# A minibinder against a PGG domain-containing protein from Oryzinae

Target sequence: MTSNGSTALHIVASHGHVELAALICESAPSLVATRNRCLDTPLHCAAKAGHGQVVACLLRAIEAAGREAAETTLQARNRTGVTALHEAVRHGRVEVVDLLMTTAPWLASVITDGGLSPLYMAVSHSVQMVRALLRPSQNGGPSPASAAGPEGRTALHVAAISRTKGMI

Starting minibinder: NKKMKKLVKLAIKSLKDLKKQYPDDKEELRSMAEQLLRSLFSAVFGSVDESAIKKALKKFDKYLK

The predicted pose of the binder on its target:
């Protein structure tokens, strides 16, 4: 364990070492739920860094732990109060957002300790990021981000960014 | 054994990738390499093989020049 409490899985997730991540997940699957001193899960580390292949690997292992355990791990907030989805949005990791929205679209409705939704964060980033969060679910229903009731102000921000980002 | 050789092989590949990202920080890279190897052995086998780690670090040192 490192000085910041990171396990081998945190380290390989942060650096994008997908084959090692897979080997660790096979050998010590409980590590997907571990949190370092920053309260990051390995998924936070991979999402922040934009390592889509590692994210996909971690998601398979997280889901294998069962629905309740998977939901707890996926919605874990780190020391800055954000989930892995928020980290992917904040760092512009569109591939990771796509993977997270495919696997656990309900994460789009999870807010930070300060009340920020992933969509609200995406408004200041790019139209591409907003589109990733607003993509319809695989069942053809609206994205959970677009159905946010107390986030009515978020819909206005999306409309404003669409007018300004038409040039990108 | 085969699992240990696979772990060491993958670890060295990952350390080479780290060198590409941080080419000027030789001392830091060596410290990161040792820390990664120890963490990997602990995670995969539940224990640390000091001899295997030394051998892997010697292989990595050739790339550090």
């Amino acid at each position: 364990m490192t000085s910041n409490g990171s396990t081998a899985l945190h380290i390989v997730a942060s650096h994008g070492h997908v084959e090692l991540a897979a080997l660790i997940c096979e050998s010590a699957p409980s590590l997907v739920a571990t949190r370092n001193r920053c309260l990051d899960t390995p998924l936070h580390c991979a999402a922040k860094a934009g390592h889509g292949q590692v994210v996909a690997c971690l998601l398979r292992a997280i889901e294998a732990a069962g629905r309740e355990a998977a939901e707890t791990t996926l919605q874990a907030r780190n020391r800055t109060g954000v989930t892995a989805l928020h980290e992917a949005v904040r760092h512009g990791r569109v591939e990771v957002v796509d993977l997270l929205m495919t696997t656990a679209p309900w994460l789009a409705s999870v807010i930070t300790d300060g009340g920020l939704s992933p969509l609200y964060m995406a408004v200041s980033h790019s139209v591409q990021m907003v589109r990733a969060l607003l993509r319809p679910s695989q069942n053809g229903g609206p994205s959970p981000a677009s159905a946010a009731g107390p986030e009515g102000r978020t819909a206005l921000h999306v409309a404003a960014i669409s007018r300004t980002k038409g040039m990108i | 054994n085969k699992k240990m050789k696979k772990l060491v092989k993958l670890a060295i590949k990952s350390l080479k990738d780290l060198k590409k990202q941080y080419p000027d920080d030789k001392e830091e890279l060596r410290s990161m390499a040792e820390q990664l190897l120890r963490s990997l052995f602990s995670a995969v086998f539940g224990s640390v093989d000091e001899s295997a780690i030394k051998k892997a670090l010697k292989k990595f040192d050739k790339y550090l020049k």

Every structure and binding effect here is a computer prediction, not a measurement.

## Candidate 1

In the binder's first helix, Leu7 rests on target Leu23, and Leu10 on target Glu19 and Leu20. Do methionine in place of Leu7 and asparagine in place of Leu10 strengthen predicted binding?

No, it weakens sharply, and no reliable pose emerges. Polar asparagine may suit the target's Leu20 poorly, though either mutation could be responsible.

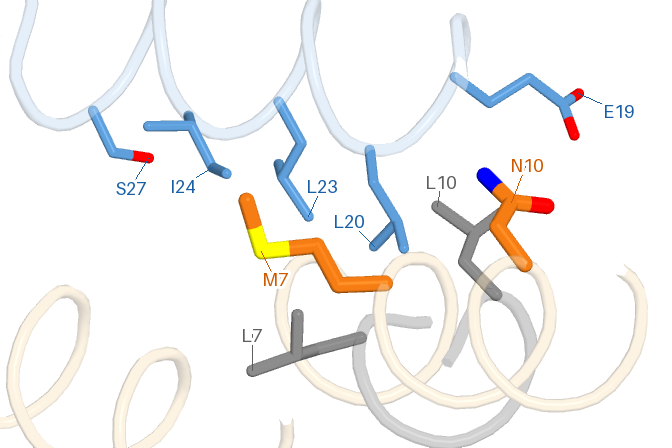
Met7 and Asn10 overlaid on the earlier pose near target Glu19, Leu20 and Leu23, with old side chains gray, new ones orange and target residues blue. In every panel, a dashed line is a polar contact in that particular model; the text follows the consensus of the predictions, so the two can differ.

## Candidate 2

Binder Asp17, also in the first helix, grazes target His17. Does serine in place of Asp17, with phenylalanine in place of Leu10, sacrifice predicted strength?

Yes, a great deal, leaving the pose uncertain. Phenylalanine keeps leucine's hydrophobicity, but its ring may fit badly against target Glu19 and Leu20.

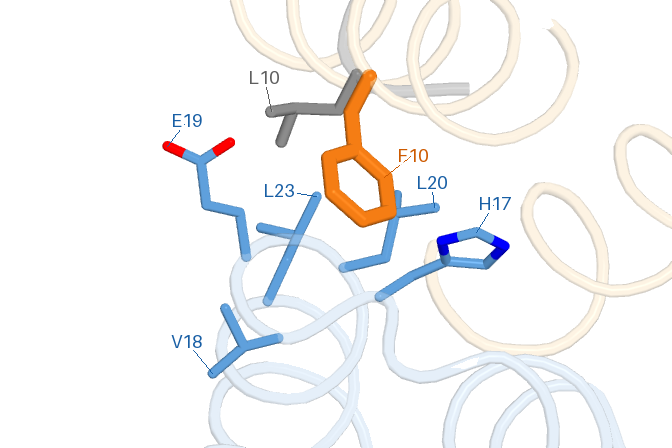
Phe10 overlaid on the earlier pose near target Glu19, Leu20 and Leu23.

## Candidate 3

Leu36, in the binder's second helix, meets target Ile11. With glycine in place of Leu36 and lysine in place of Leu7, how well is the binder expected to bind?

Probably far less well, with no dependable pose. Glycine removes a nonpolar side chain and can loosen a helix, while lysine brings charge toward target Leu23. Either could hurt.

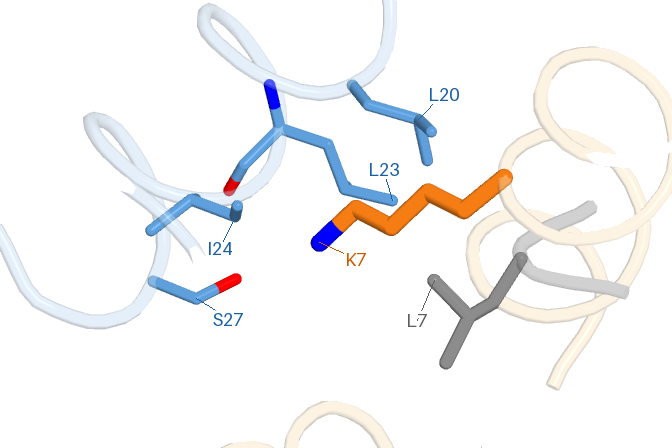
Lys7 overlaid on the earlier pose near target Leu23.

## Candidate 4

Binder Leu40, in the second helix, lies against target Leu20 and Ile24. Is isoleucine in place of Leu40, with asparagine in place of Leu7, a predicted upgrade?

No, a large downgrade, without a trustworthy pose. Isoleucine is a modest change, so the polar residue facing target Leu23 is a plausible cause, though an unproven one.

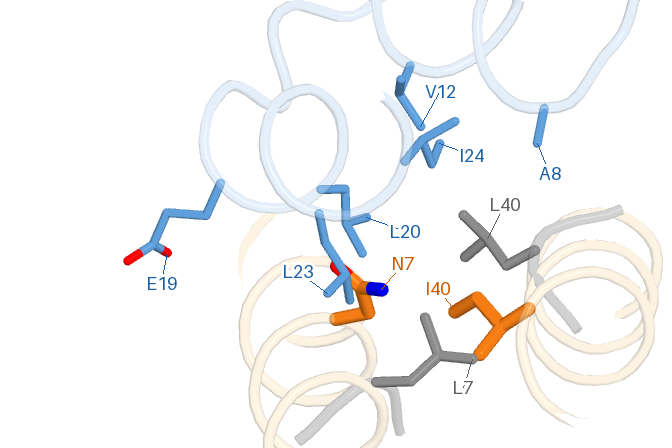
Ile40 and Asn7 overlaid on the earlier pose near target Leu20, Leu23 and Ile24.

## Candidate 5

In the binder's first helix, Ser14 touches and hydrogen-bonds to target His17; in the second, Gln35 skims target Thr2 and Ser3. Do valine in place of Ser14 and aspartate in place of Gln35 bring stronger predicted binding?

Yes, and both mutations carry forward. Val14 leans on target His17 without the hydrogen bond, while Asp35 just reaches target Met1. Nonpolar contact with the histidine ring may outweigh the lost bond, but the pair shares the credit.

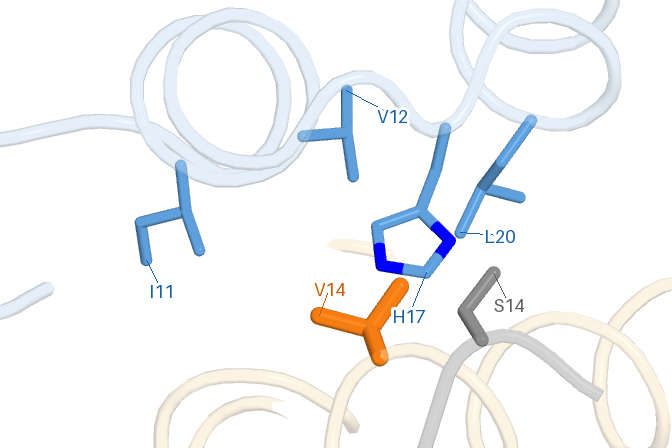
Valine in place of Ser14, near target His17 and Leu20.

## Candidate 6

Ser39, in the binder's second helix, touches target Ala8 and hydrogen-bonds to the backbone of target Met1. Does tyrosine in place of Ser39, with histidine in place of Val14, cost predicted strength?

Yes, heavily, and the pose becomes unreliable. Both mutations put rings where small side chains sit, suggesting crowding at one site or both.

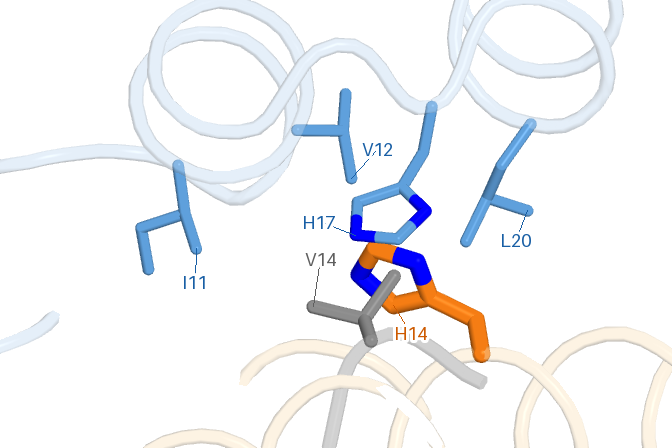
Histidine in place of Val14, near target His17 and Leu20.

## Candidate 7

Val44, in the binder's second helix, contacts target Leu23 and Ser27. With leucine in place of Val44, how good is predicted binding?

Probably much worse than in the best design so far, with no credible pose. This lone mutation keeps the site nonpolar, so leucine's longer reach is the likely problem.

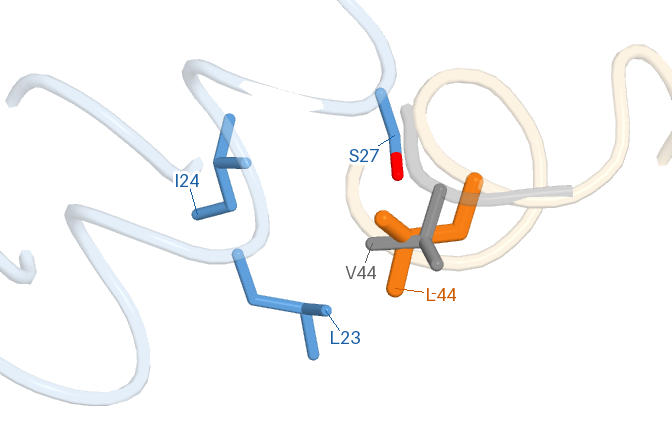
Leucine in place of Val44, near target Leu23, Ile24 and Ser27.

## Candidate 8

Binder Leu40 now touches target Ala8 as well as Leu20 and Ile24. Is isoleucine in place of Leu40, with lysine in place of Leu10, a predicted upgrade?

No, a steep downgrade, with no settled pose. Lysine could in principle pair with target Glu19, but may lose leucine's fit against target Leu20. Isoleucine's share remains unknown.

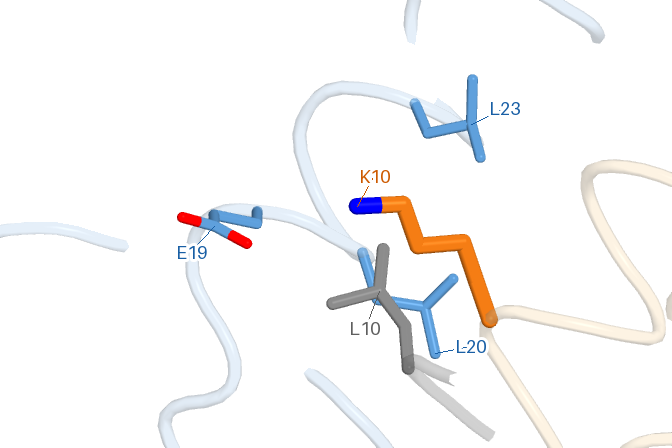
Lysine in place of Leu10, near target Glu19, Leu20 and Leu23.

## Candidate 9

In the binder's first helix, Lys3 hydrogen-bonds to target Ser27, and Gln21 brushes target His15. Do tyrosine in place of Lys3 and serine in place of Gln21 strengthen predicted binding?

No, it weakens greatly, and the pose is uncertain. These sparse contacts do not explain so large a drop.

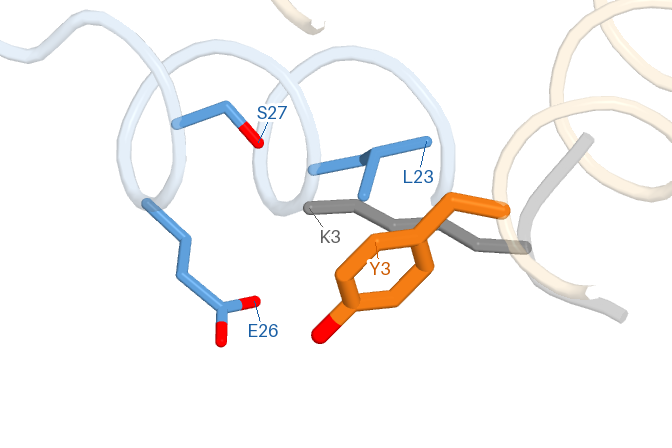
Tyrosine in place of Lys3, near target Leu23, Glu26 and Ser27.

## Candidate 10

Met4, in the binder's first helix, has no lasting target contact, while binder Ser39 meets target Met1 and Ala8. Do lysine in place of Met4 and aspartate in place of Ser39 sacrifice predicted strength?

No, it improves greatly, and both mutations stay. Lys4 also makes no lasting contact, while Asp39 keeps the hydrogen bond to target Met1's backbone but leaves Ala8. Binder Asp17 gains contact with target His15; binder Lys3 and Val44 let go of target Ser27, and binder Leu7 of target Leu23. A compact carboxylate may suit the backbone at the target's N-terminus, though neither mutation is tested alone.

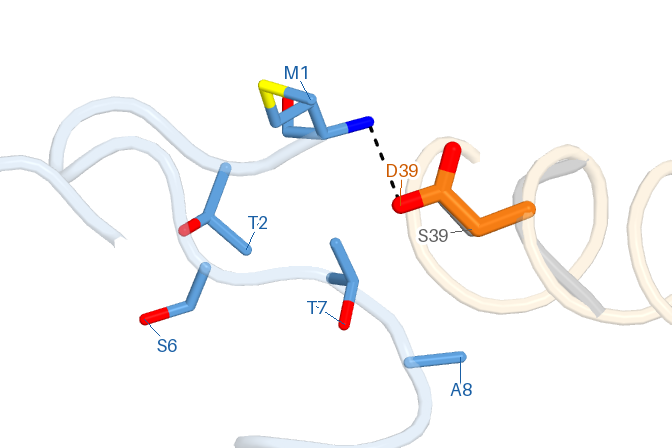
Aspartate in place of Ser39, near target Met1, Thr7 and Ala8.

## Candidate 11

Leu18, in the binder's first helix, rests on target His15, and binder Val44 on target Leu23. With histidine in place of Leu18 and leucine in place of Val44, how well should the binder bind?

Probably far less well, and no convincing pose appears. Leu44 alone is damaging in candidate 7, so this says little about His18.

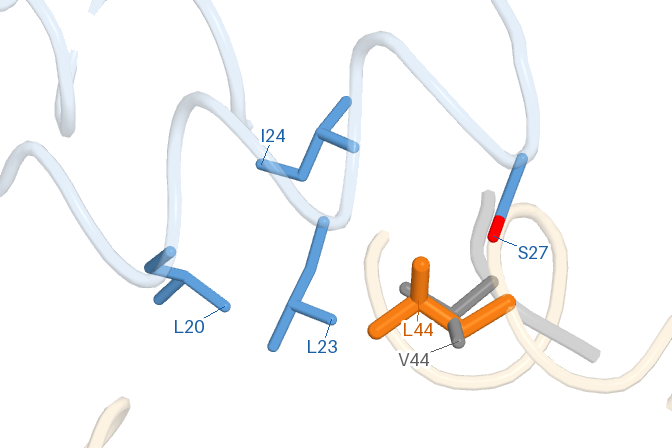
Leucine in place of Val44, near target Leu20, Leu23, Ile24 and Ser27.

## Candidate 12

Binder Leu10 still lies against target Glu19 and Leu20. Is valine in place of Leu10 a predicted upgrade?

No, a large downgrade, with no reliable pose. Even this small change is costly by itself. Together with the asparagine, phenylalanine and lysine candidates, it suggests that the site needs leucine's length and shape as well as its hydrophobicity.

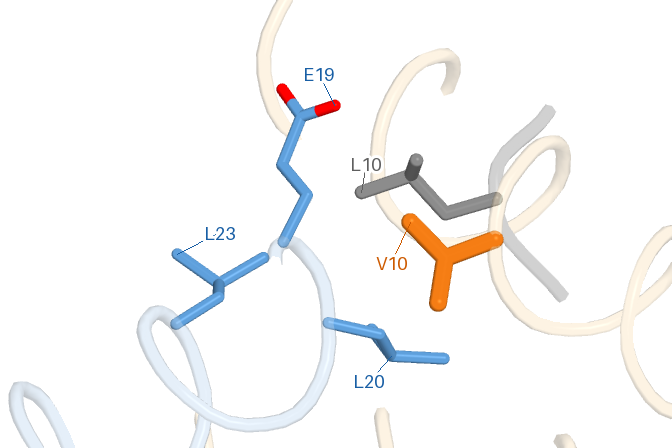
Val10 overlaid on the earlier pose near target Glu19, Leu20 and Leu23.

## Candidate 13

Binder Leu36 now contacts target Ala8 and Ile11. Does phenylalanine in place of Leu36 bring stronger predicted binding?

Yes, and it joins the best design so far. The ring keeps those contacts and reaches target Val12, probably covering this nonpolar patch more fully. Binder Asp39 gains contact with target Thr7 and a hydrogen bond to target Ala8's backbone. Binder Val44 leaves target Leu23, and its backbone hydrogen-bonds to target Ser27.

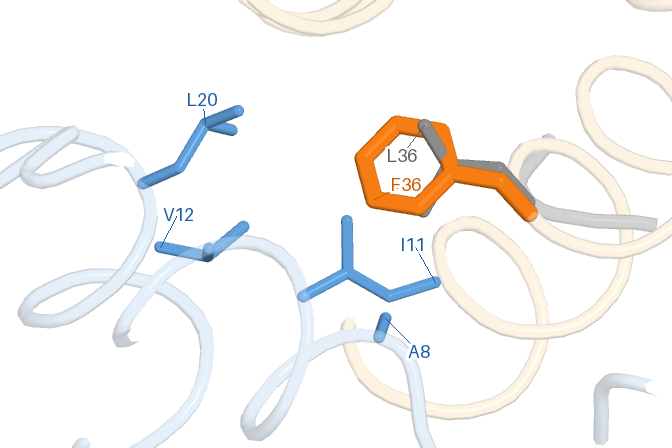
Phenylalanine in place of Leu36, near target Ala8, Ile11 and Val12.

## Candidate 14

Binder Leu40 touches target Ala8, Leu20 and Ile24, while Asp61, in the binder's third helix, has no persistent target contact. Do valine in place of Leu40 and glutamate in place of Asp61 sacrifice predicted strength?

No, it is roughly preserved, though neither mutation is kept. Val40 retains only target Leu20, Glu61 stays off the target, and binder Asp39 loses its Thr7 contact and Ala8 hydrogen bond. Neighbors may compensate: binder Phe36 reaches target Leu20, and binder Val44 regains target Leu23.

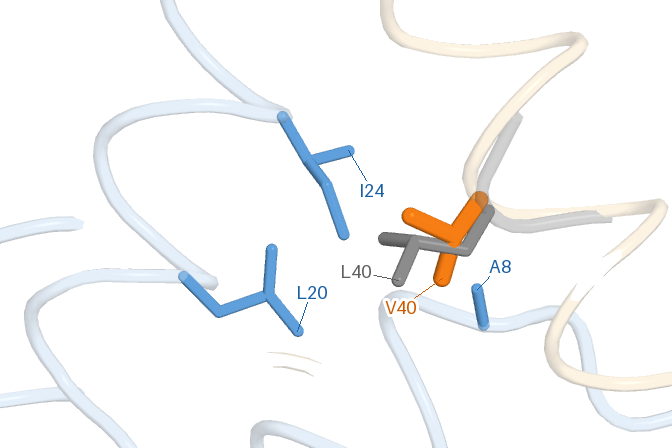
Valine in place of Leu40, near target Ala8, Leu20 and Ile24.

## Candidate 15

Binder Asp39 touches target Thr7 and Ala8 and hydrogen-bonds to the latter's backbone; binder Leu10 meets target Glu19 and Leu20. With leucine in place of Asp39 and phenylalanine in place of Leu10, how good is predicted binding?

Probably much worse. Phe10 adds target Leu23, and Leu39 touches target Met1 and Ala8, but its side chain cannot hydrogen-bond. Binder Leu18 loses target Ile11, and binder Phe36 and Leu40 lose target Ala8. The lost bond, or a ring wedging the surfaces apart, could be responsible.

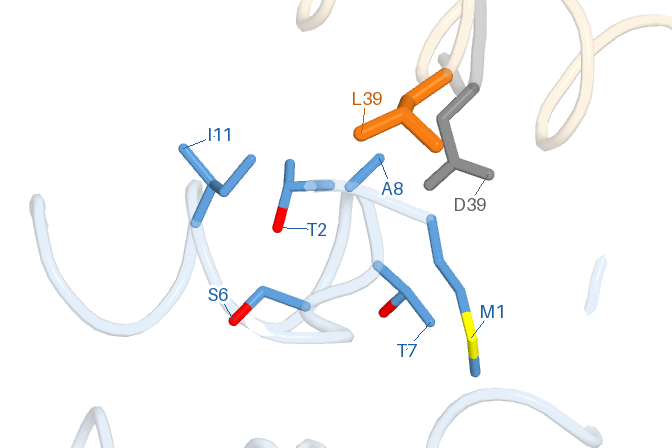
Leucine in place of Asp39, near target Met1, Thr7 and Ala8.

## Candidate 16

Binder Asp17 touches target His15 and hydrogen-bonds to target His17. Ala43, in the binder's second helix, grazes target Ile24, Ser27, Ala28 and Leu31. Is glutamate in place of Asp17, with asparagine in place of Ala43, a predicted upgrade?

No, a large downgrade. Glu17 keeps target His15 but loses the hydrogen bond, and Asn43 presses on target Ala28 and Leu31. Binder Gln21 settles against target His15, while binder Val44 loses its bond to target Ser27. Glutamate may be too long, or asparagine too polar for its neighbors.

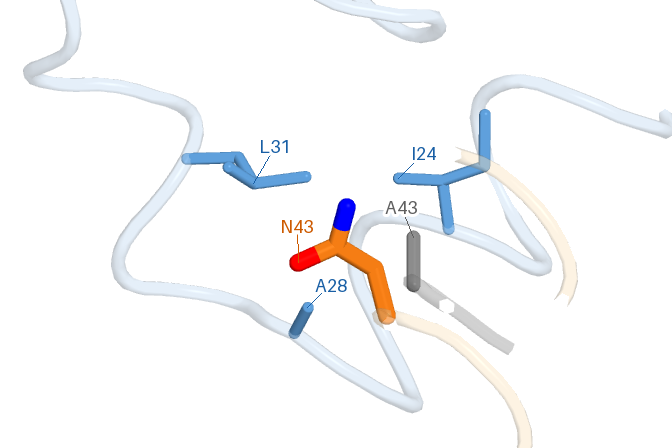
Asparagine in place of Ala43, near target Ile24, Ala28 and Leu31.

## What the predictions favor

Candidate 13 is best overall, carrying Lys4, Val14, Asp35, Phe36 and Asp39. It has a confidently modelled interface and is predicted to bind far better than the start.

Final sequence: NKKKKKLVKLAIKVLKDLKKQYPDDKEELRSMAEDFLRDLFSAVFGSVDESAIKKALKKFDKYLK

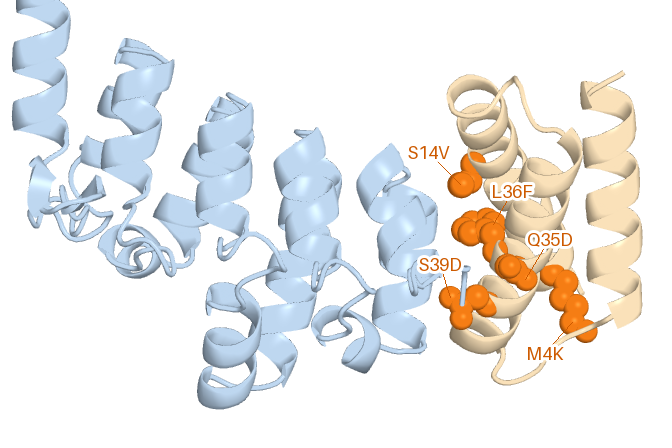
The final complex, with the target pale blue, the binder pale orange and side chains that differ from the start as orange spheres.

The predictions favor a closely fitted nonpolar core: on the binder, leucine at 10 against target Glu19 and Leu20, phenylalanine at 36 over target Ala8, Ile11 and Val12, and compact valine at 44 beside target Ile24. Binder position 40, facing target Leu20, appears to accept leucine or valine. Binder Val14 and Leu18 rest on target His17 and His15, respectively.

Around that core, the favored design uses hydrogen bonds from binder Asp39 to target Ala8's backbone, Asp17 to target His17, and Gln21 to target His15.

The clearest things to avoid are shortening binder Leu10 and lengthening Val44. Paired mutations also caution, less firmly, against polar or aromatic residues at binder position 10, glycine at 36, a ring at 14, and tyrosine or leucine at 39.